A tyrosine lay near the middle of the largely helical site studied here, on a putative anti-sigma regulatory factor and serine/threonine protein kinase from Rhodococcus sp. AW25M09. Around it were neighbouring arginines, several acidic residues and small patches of nonpolar surface. The starting design was an 84-residue minibinder.

Target sequence: MTHPPSLQRWSHTAQAESNVATTIRRRLHSWVLELGVDRSLVDDIVLGVYEALANVVEHAYSSAPETGTMTITVTYEHETLTVTISDTGTWRPPTPTTGRSHGLQLAAAVADDLSVDHRPGLGTVVTAVWSRPLAAAGRT

Starting binder sequence: LRERLNKLLDYYEKKIEPVRGNRQLVTIYSGRALNAAMVMIRKSKAPDVREISREFFARAERMAAPFPEALELVREFRQLALGE

This is the structural model for those sequences.
Amino acid sequence: MTHPPSLQRWSHTAQAESNVATTIRRRLHSWVLELGVDRSLVDDIVLGVYEALANVVEHAYSSAPETGTMTITVTYEHETLTVTISDTGTWRPPTPTTGRSHGLQLAAAVADDLSVDHRPGLGTVVTAVWSRPLAAAGRT
Amino acid sequence: LRERLNKLLDYYEKKIEPVRGNRQLVTIYSGRALNAAMVMIRKSKAPDVREISREFFARAERMAAPFPEALELVREFRQLALGE
Repeated sequence: MTHPPSLQRWSHTAQAESNVATTIRRRLHSWVLELGVDRSLVDDIVLGVYEALANVVEHAYSSAPETGTMTITVTYEHETLTVTISDTGTWRPPTPTTGRSHGLQLAAAVADDLSVDHRPGLGTVVTAVWSRPLAAAGRT
Repeated sequence: LRERLNKLLDYYEKKIEPVRGNRQLVTIYSGRALNAAMVMIRKSKAPDVREISREFFARAERMAAPFPEALELVREFRQLALGE
């Protein structure tokens, strides 16, 4: 199945703010529905991605008054949906061993795969993957 | 389900209290609570899931009432869950 370029990939960069996380959640929700994602996965995808965005915003406002930026990239290729969320690296998680790893627990539980790459001074990248998410796929 | 959703709100009410003056954190903590609740609701097989969900969103709305951005978020999640 071939989709318009905007239905196969989009990206958004903005300040890490709560209203931006909400806007991205709305856009993602509409986009995955338009793409034809299986209804049983729509909530999982949107909820998992929102948790990752919320984690970025929470860290930005817990550590400093200055806002950093965050970027989301959503790609559908080869029957795989990949969502990447990254931040500027002007903040850091309180510690790698805190309950902060639990801040991504929901995302990890609902995604087929989740990876986190913490690069001190460079930021954090979260990647979530769903395999064969479309409802029209040959499901049995 | 009712008990788990009530405990979730109890937990997030405690998380919000020390940050009531921070609009960003109140909104995000509210959103995370709503996020977790949606998963529980969508996966539940309880026959009264809609009634329990209405109770949850009514309480969430009361908790969020002083916080306009969080309140908007509660209403959006309620619409998604219940169509109301």

All structures and outcomes were computed, with each sequence change judged from a predicted model of the complex and none measured in the laboratory.

The binder's second helix ran along the site, from the target's Ser18 and Tyr61, past the central Tyr50, to Leu47 and Asp43. Its fourth helix faced the target's Arg25 and Arg26. Each mutant carried one replacement in the binder and was compared with the baseline, meaning the best design up to that point, initially the starting sequence.

Met38→Gln left predicted binding essentially unchanged. The methionine, on the second helix, had only grazed the target's Asp43 and Leu47. Glutamine rested against Leu47, and the binder's Glu69 gained contact with the target's Asn19. Exchanging one flexible, uncharged side chain for another apparently mattered little here, and the baseline was retained.

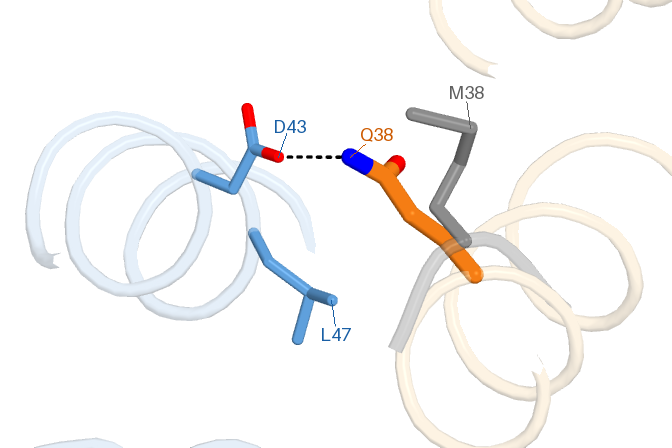
Met38→Gln beside the target's Asp43 and Leu47, with the old side chain in gray, the new one in orange and target residues in blue. In every panel, a dashed line is a polar contact in that particular model; only those that persist from model to model count as bonds in the text.

The Glu72→Trp mutant was predicted to bind worse. Glutamate at this fourth-helix position had formed a salt bridge with the target's Arg26, whereas tryptophan found no stable contact with the target. The large ring thus seemed to offer nothing in return for the lost charge pair.

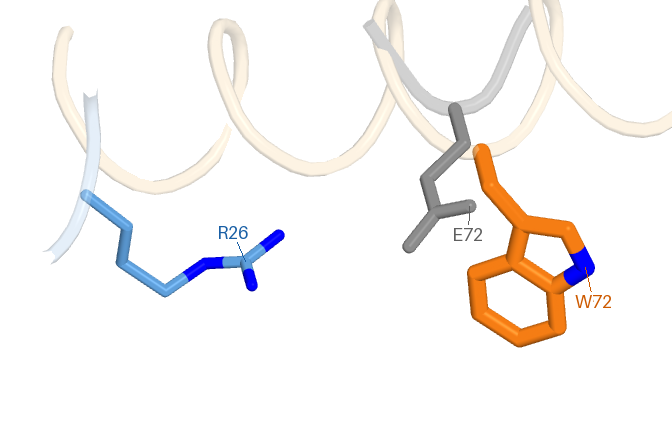
Glu72→Trp, shown with the target's Arg26.

Glu76→Leu, one turn farther along, produced a large predicted loss. The glutamate had paired with both Arg25 and Arg26 of the target, while leucine merely lay against Arg26. The binder's Tyr29 also lost its hydrogen bond to the target's Glu58, and the binder's Arg32 lost its contacts with Glu51 and Ala54. Small packing gains elsewhere did not compensate, suggesting that the arginines needed a polar or charged partner.

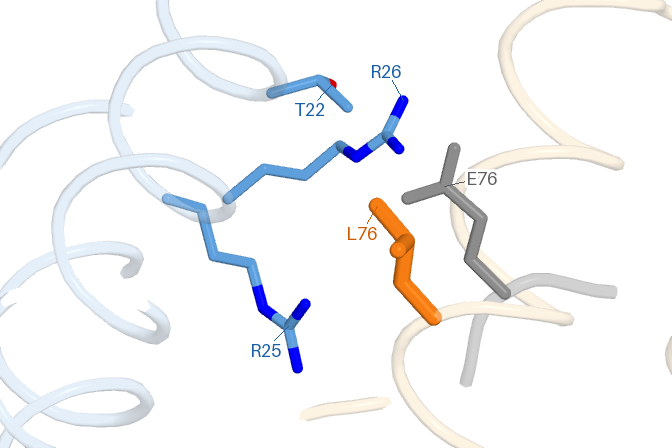
Glu76→Leu near the target's Thr22, Arg25 and Arg26.

Predicted binding was weaker with Asn35→Met. In the middle of the second helix, asparagine had hydrogen-bonded to the backbone of the target's Leu47 and touched both Leu47 and Tyr50. Methionine reached Arg25, Val46 and Leu47 but could not keep that bond, and the binder's Arg32 lost its salt bridge to the target's Glu51. The added nonpolar contact was probably worth less than the polar interactions it displaced.

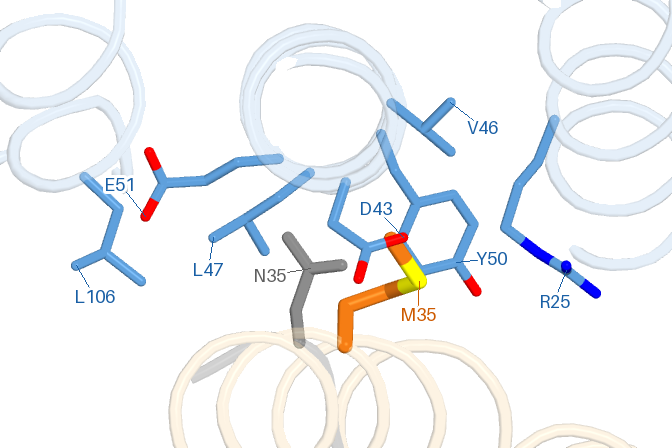
Asn35→Met among target residues including Arg25, Val46, Leu47 and Tyr50.

Glu76→Gln was predicted to bind far worse. Glutamine kept a hydrogen bond to the target's Arg25, but the salt bridges to Arg25 and Arg26 were gone. Because glutamine closely matches glutamate in size and shape, and no contacts changed elsewhere, this mutant pointed to the negative charge as the important property.

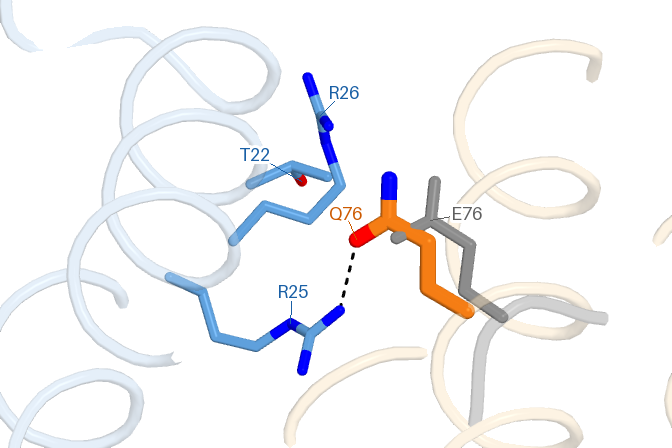
Glu76→Gln with Thr22, Arg25 and Arg26 of the target.

A large predicted loss followed Gln24→Arg, near the start of the second helix. Glutamine had fitted against the target's Glu17 and Tyr61 while hydrogen-bonding to Ser18, including its backbone. Arginine traded these contacts for a salt bridge with Glu17. In addition, the binder's Leu25 came away from Tyr61, and its Glu69 lost a hydrogen bond to Ser18. A new charge pair appeared to be a poor substitute for the close fit of the amide.

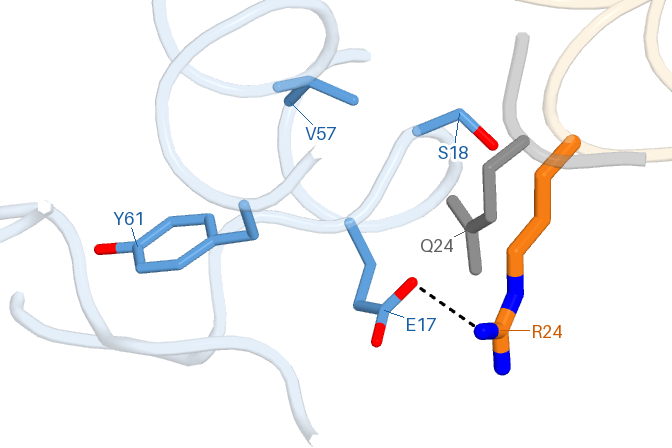
Gln24→Arg and the target's Glu17, Ser18, Val57 and Tyr61.

With Asn35→Lys, predicted binding was much weaker. The asparagine had nestled against the target's Leu47 and Tyr50, but the lysine mutant could not be placed reliably on the target, so no new contacts could be assigned. Taken with the methionine result, this hinted that the position accommodated long side chains poorly.

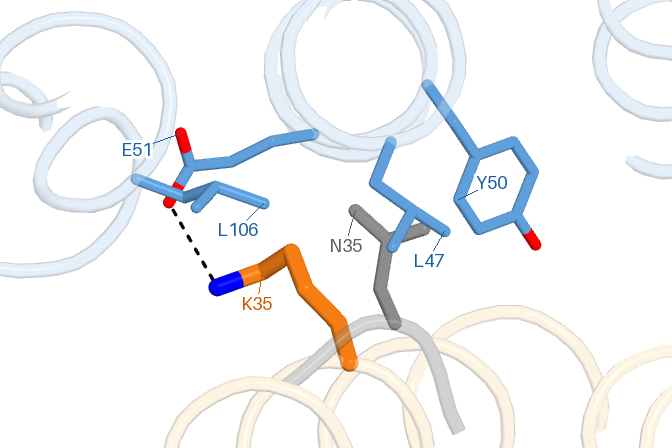
Asn35→Lys, drawn with the target's Leu47, Tyr50, Glu51 and Leu106.

Glu76→His also brought a large predicted loss. Like glutamine, histidine offered a hydrogen bond to the target's Arg25 in place of the salt bridges to Arg25 and Arg26. The binder's Val39 additionally lost contact with the target's Leu47. Polarity without negative charge again seemed insufficient.

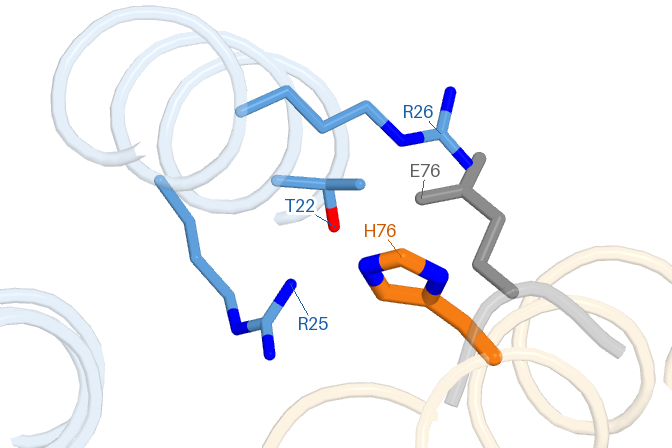
Glu76→His close to the target's Thr22, Arg25 and Arg26.

The Ile28→Val mutant was predicted to bind worse. Both side chains, on the second helix, touched the target's Ser18, Ala54 and Val57, and the only contact lost was the distant one between the binder's Val39 and the target's Leu47. The contacts therefore did not fully explain the result. Valine is one carbon smaller and may have filled this mostly nonpolar patch less snugly.

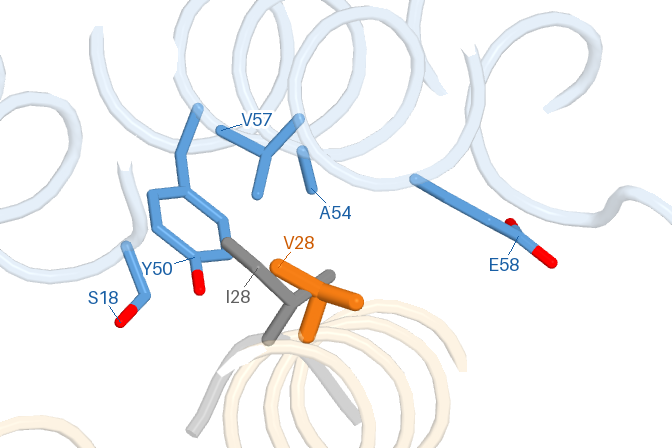
Ile28→Val among the target's Ser18, Tyr50, Ala54, Val57 and Glu58.

Met38→Phe weakened predicted binding. The ring pressed against the target's Asp43 and Leu47, which methionine had scarcely reached. However, the binder's Val39 lost its packing against Leu47, and its Arg42 lost its packing against Asp43. The rigid aromatic group may have crowded out these neighbours while giving the aspartate no polar partner.

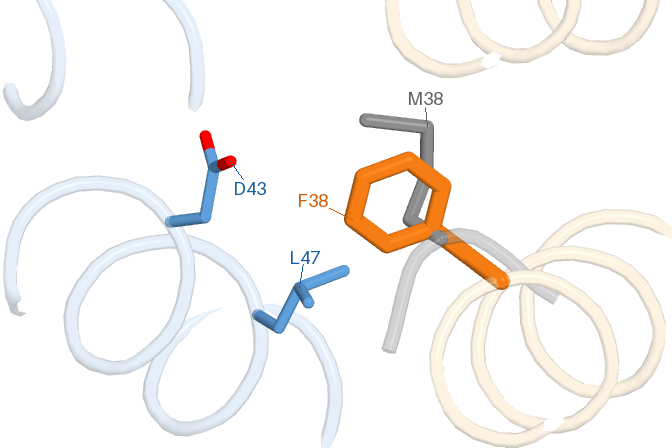
Met38→Phe alongside Asp43 and Leu47 of the target.

Phe77→Arg was predicted to bind much worse. On the fourth helix, the phenylalanine had lain against the target's Arg25, a favorable arrangement for an aromatic ring and an arginine. The replacement put a positive charge next to that same residue, and the binder's Val39 lost contact with the target's Leu47. Repulsion and the removal of the ring probably both contributed.

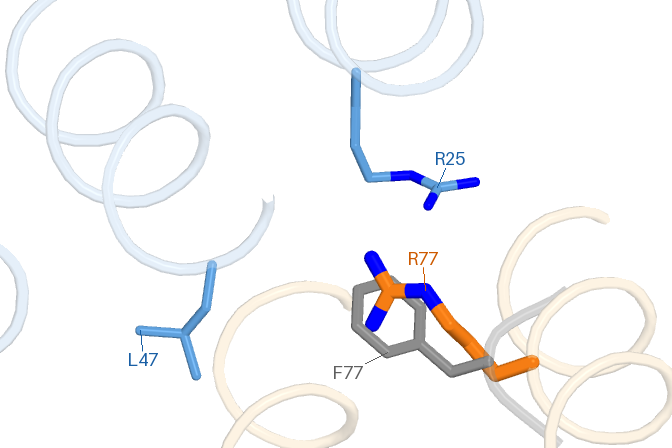
Phe77→Arg with the target's Arg25 and Leu47.

Met38→Arg gave a predicted gain. Where methionine had made only glancing contact, arginine lay along the target's Asp43 and formed a salt bridge with it. The binder's Lys15 also paired with the target's Glu58, although the binder's Asn35 and Arg42 lost packing against Leu47 and Asp43, respectively. Since neither glutamine nor phenylalanine had helped here, the positive charge was the likely advantage. This mutant became the baseline, and Arg38 was carried forward.

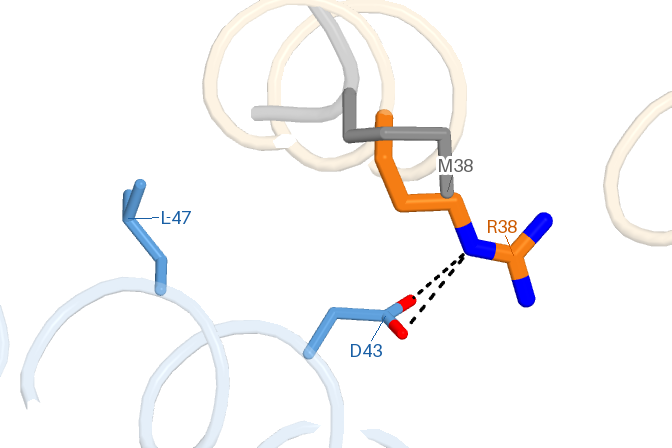
Met38→Arg next to the target's Asp43 and Leu47.

Predicted binding fell sharply with Arg32→Asn. In the new baseline, this second-helix arginine had lain against the target's Tyr50, Glu51 and Ala54, formed salt bridges with Glu51 and Glu58, and hydrogen-bonded to Asn55. Asparagine only brushed Tyr50 and Ala54. The binder's Lys15 lost its pairing with Glu58, and its Asn35 shifted from Tyr50 to Leu47. The short, neutral amide seemed to lack both the reach and the charge suited to this acidic region.

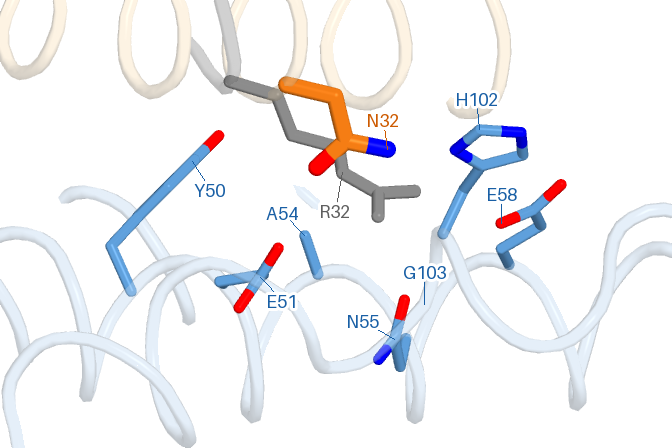
Arg32→Asn amid target residues including Tyr50, Glu51, Ala54, Asn55 and Glu58.

Leu25→Met made no appreciable difference to predicted binding, and the baseline kept its leucine. Either side chain rested against the target's Glu58 and Tyr61, suggesting that a nonpolar residue of about this size was adequate. The binder's Gln24 gained packing against the target's Ser18. The salt bridge from the binder's Lys15 to Glu58 disappeared without evident cost, so it was probably not essential.

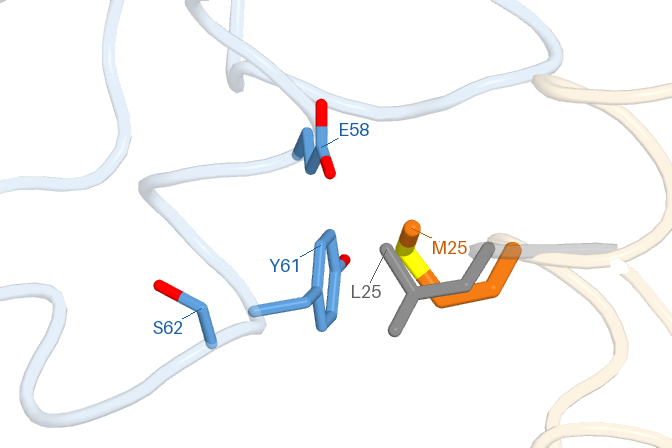
Leu25→Met beside the target's Glu58, Tyr61 and Ser62.

The Arg38→Asp mutant was predicted to bind far worse. Aspartate made almost no contact with the target's Asp43, and it placed a negative charge where arginine had supplied a complementary one. The binder's Asn35 gained hydrogen bonds to the target's Glu51 and the Leu47 backbone, but both Asn35 and the binder's Arg32 left Tyr50, and its Val39 left Asp43. The result supported charge pairing as the basis of the earlier gain at this position.

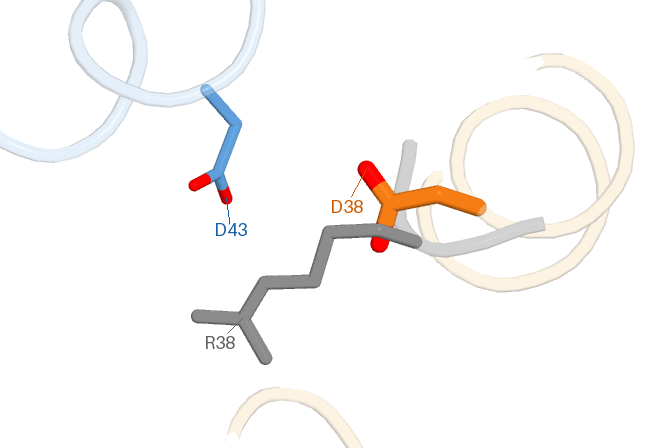
Arg38→Asp, shown with the target's Asp43.

Gln24→Asp caused a large predicted loss. Aspartate kept the hydrogen bonds to the target's Ser18 and added one to Tyr61, but no longer touched Glu17. Farther along the helix, the binder's Arg32 and Asn35 came away from the target's Tyr50, while Asn35 gained contact with Leu47. The binder's Lys15 lost its salt bridge to Glu58, and its Arg42 gained one to Asp44. The local bonds did not account for the loss, but the shorter side chain may have shifted the helix, or its charge may have been unwelcome near Glu17.

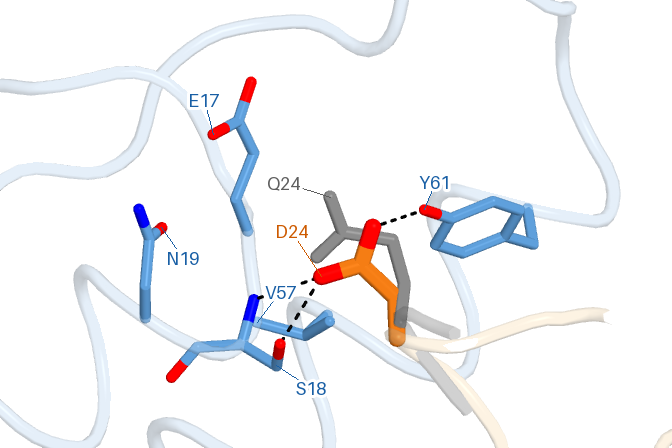
Gln24→Asp surrounded by the target's Glu17, Ser18, Asn19, Val57 and Tyr61.

Predicted binding was far weaker for Glu76→Arg. The replacement reversed the charge that had paired with the target's Arg25 and Arg26, and modelling yielded no dependable arrangement of the complex. Repulsion was a plausible cause, although the neutral replacements had already suggested that removing the carboxylate was damaging in itself.

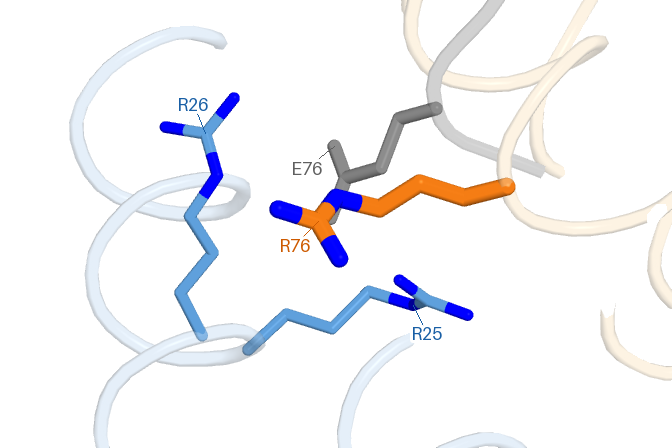
Glu76→Arg with Arg25 and Arg26 of the target.

The Gly31→Glu mutant was predicted to bind better. Lacking a side chain, this second-helix glycine had hardly reached the target's Tyr50. Glutamate extended against Thr22 and Tyr50, hydrogen-bonded to both and formed a salt bridge with the target's Arg25. The only contact lost was that of the binder's Asn35 with Tyr50. The replacement appeared to fill vacant space with a group suited to the surrounding hydroxyls and positive charge, and glutamate also generally favors helices more than glycine does. This mutant became the baseline.

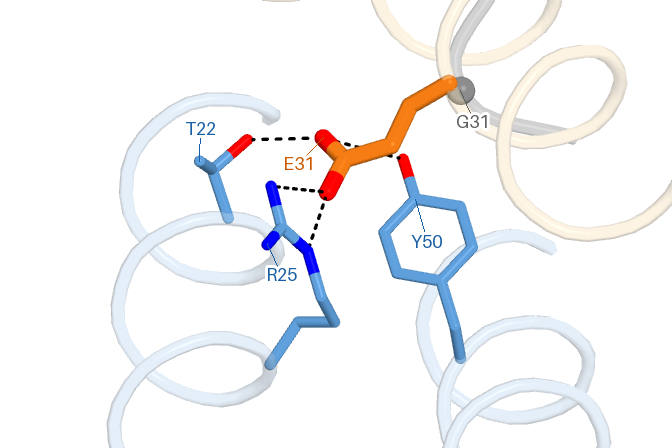
Gly31→Glu among the target's Thr22, Arg25 and Tyr50.

Predicted binding stayed about level with Arg42→Ser, and the replacement was not adopted. The binder's arginine had formed a salt bridge with the target's Asp43 but also sat close to the like-charged Arg39 of the target. Serine made a hydrogen bond to Asp43 instead. The lost attraction and the relieved repulsion may have roughly cancelled, particularly with the binder's Arg38 available to pair with Asp43.

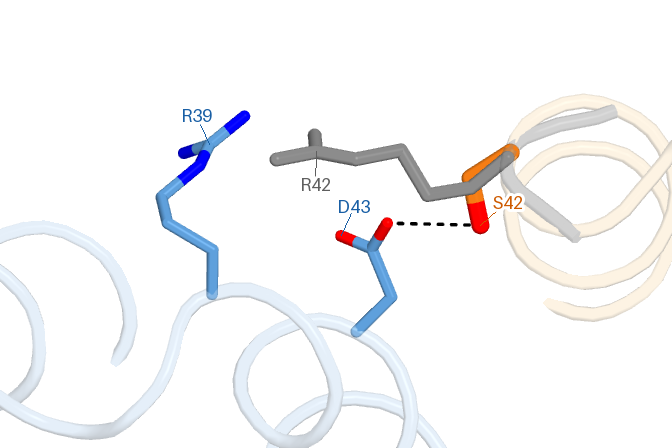
Arg42→Ser near the target's Arg39 and Asp43.

The best design overall carried Gly31→Glu/Met38→Arg. It was predicted to bind better than the starting design, and its interface was modelled with confidence.

Final binder sequence: LRERLNKLLDYYEKKIEPVRGNRQLVTIYSERALNAARVMIRKSKAPDVREISREFFARAERMAAPFPEALELVREFRQLALGE

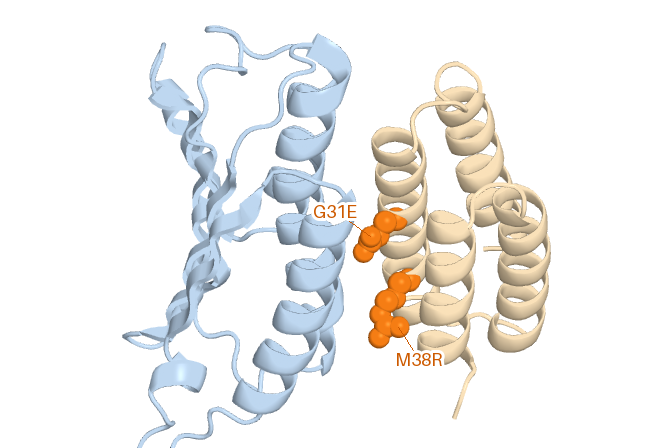
The whole final complex, with the target in pale blue, the binder in pale orange and the side chains that differ from the start as orange spheres.

Taken together, the predictions favored a binder whose charges complemented each part of the site. The target's Arg25 and Arg26 were best served by glutamate at binder position 76, where every replacement gave a large predicted loss. Glutamate was also preferred to tryptophan at position 72 and to glycine at position 31, where it engaged Arg25, Thr22 and Tyr50. The acidic parts of the target favored long, positive side chains, with the binder's Arg32 reaching Glu51 and Glu58 and its Arg38 reaching Asp43.

Among the binder's uncharged positions, the models preferred glutamine at 24 against the target's Ser18 and Tyr61, isoleucine at 28 against Ala54 and Val57, and phenylalanine at 77 against Arg25. Asparagine fared better than longer residues at 35, although it made no steady contact in the final model. Position 25 accepted leucine or methionine, and position 42 arginine or serine. The predictions argued against placing like charges near the target's arginines or Asp43, removing the charge at 32 or 76, introducing either charge at 24, and adding nonpolar bulk at the expense of existing polar contacts.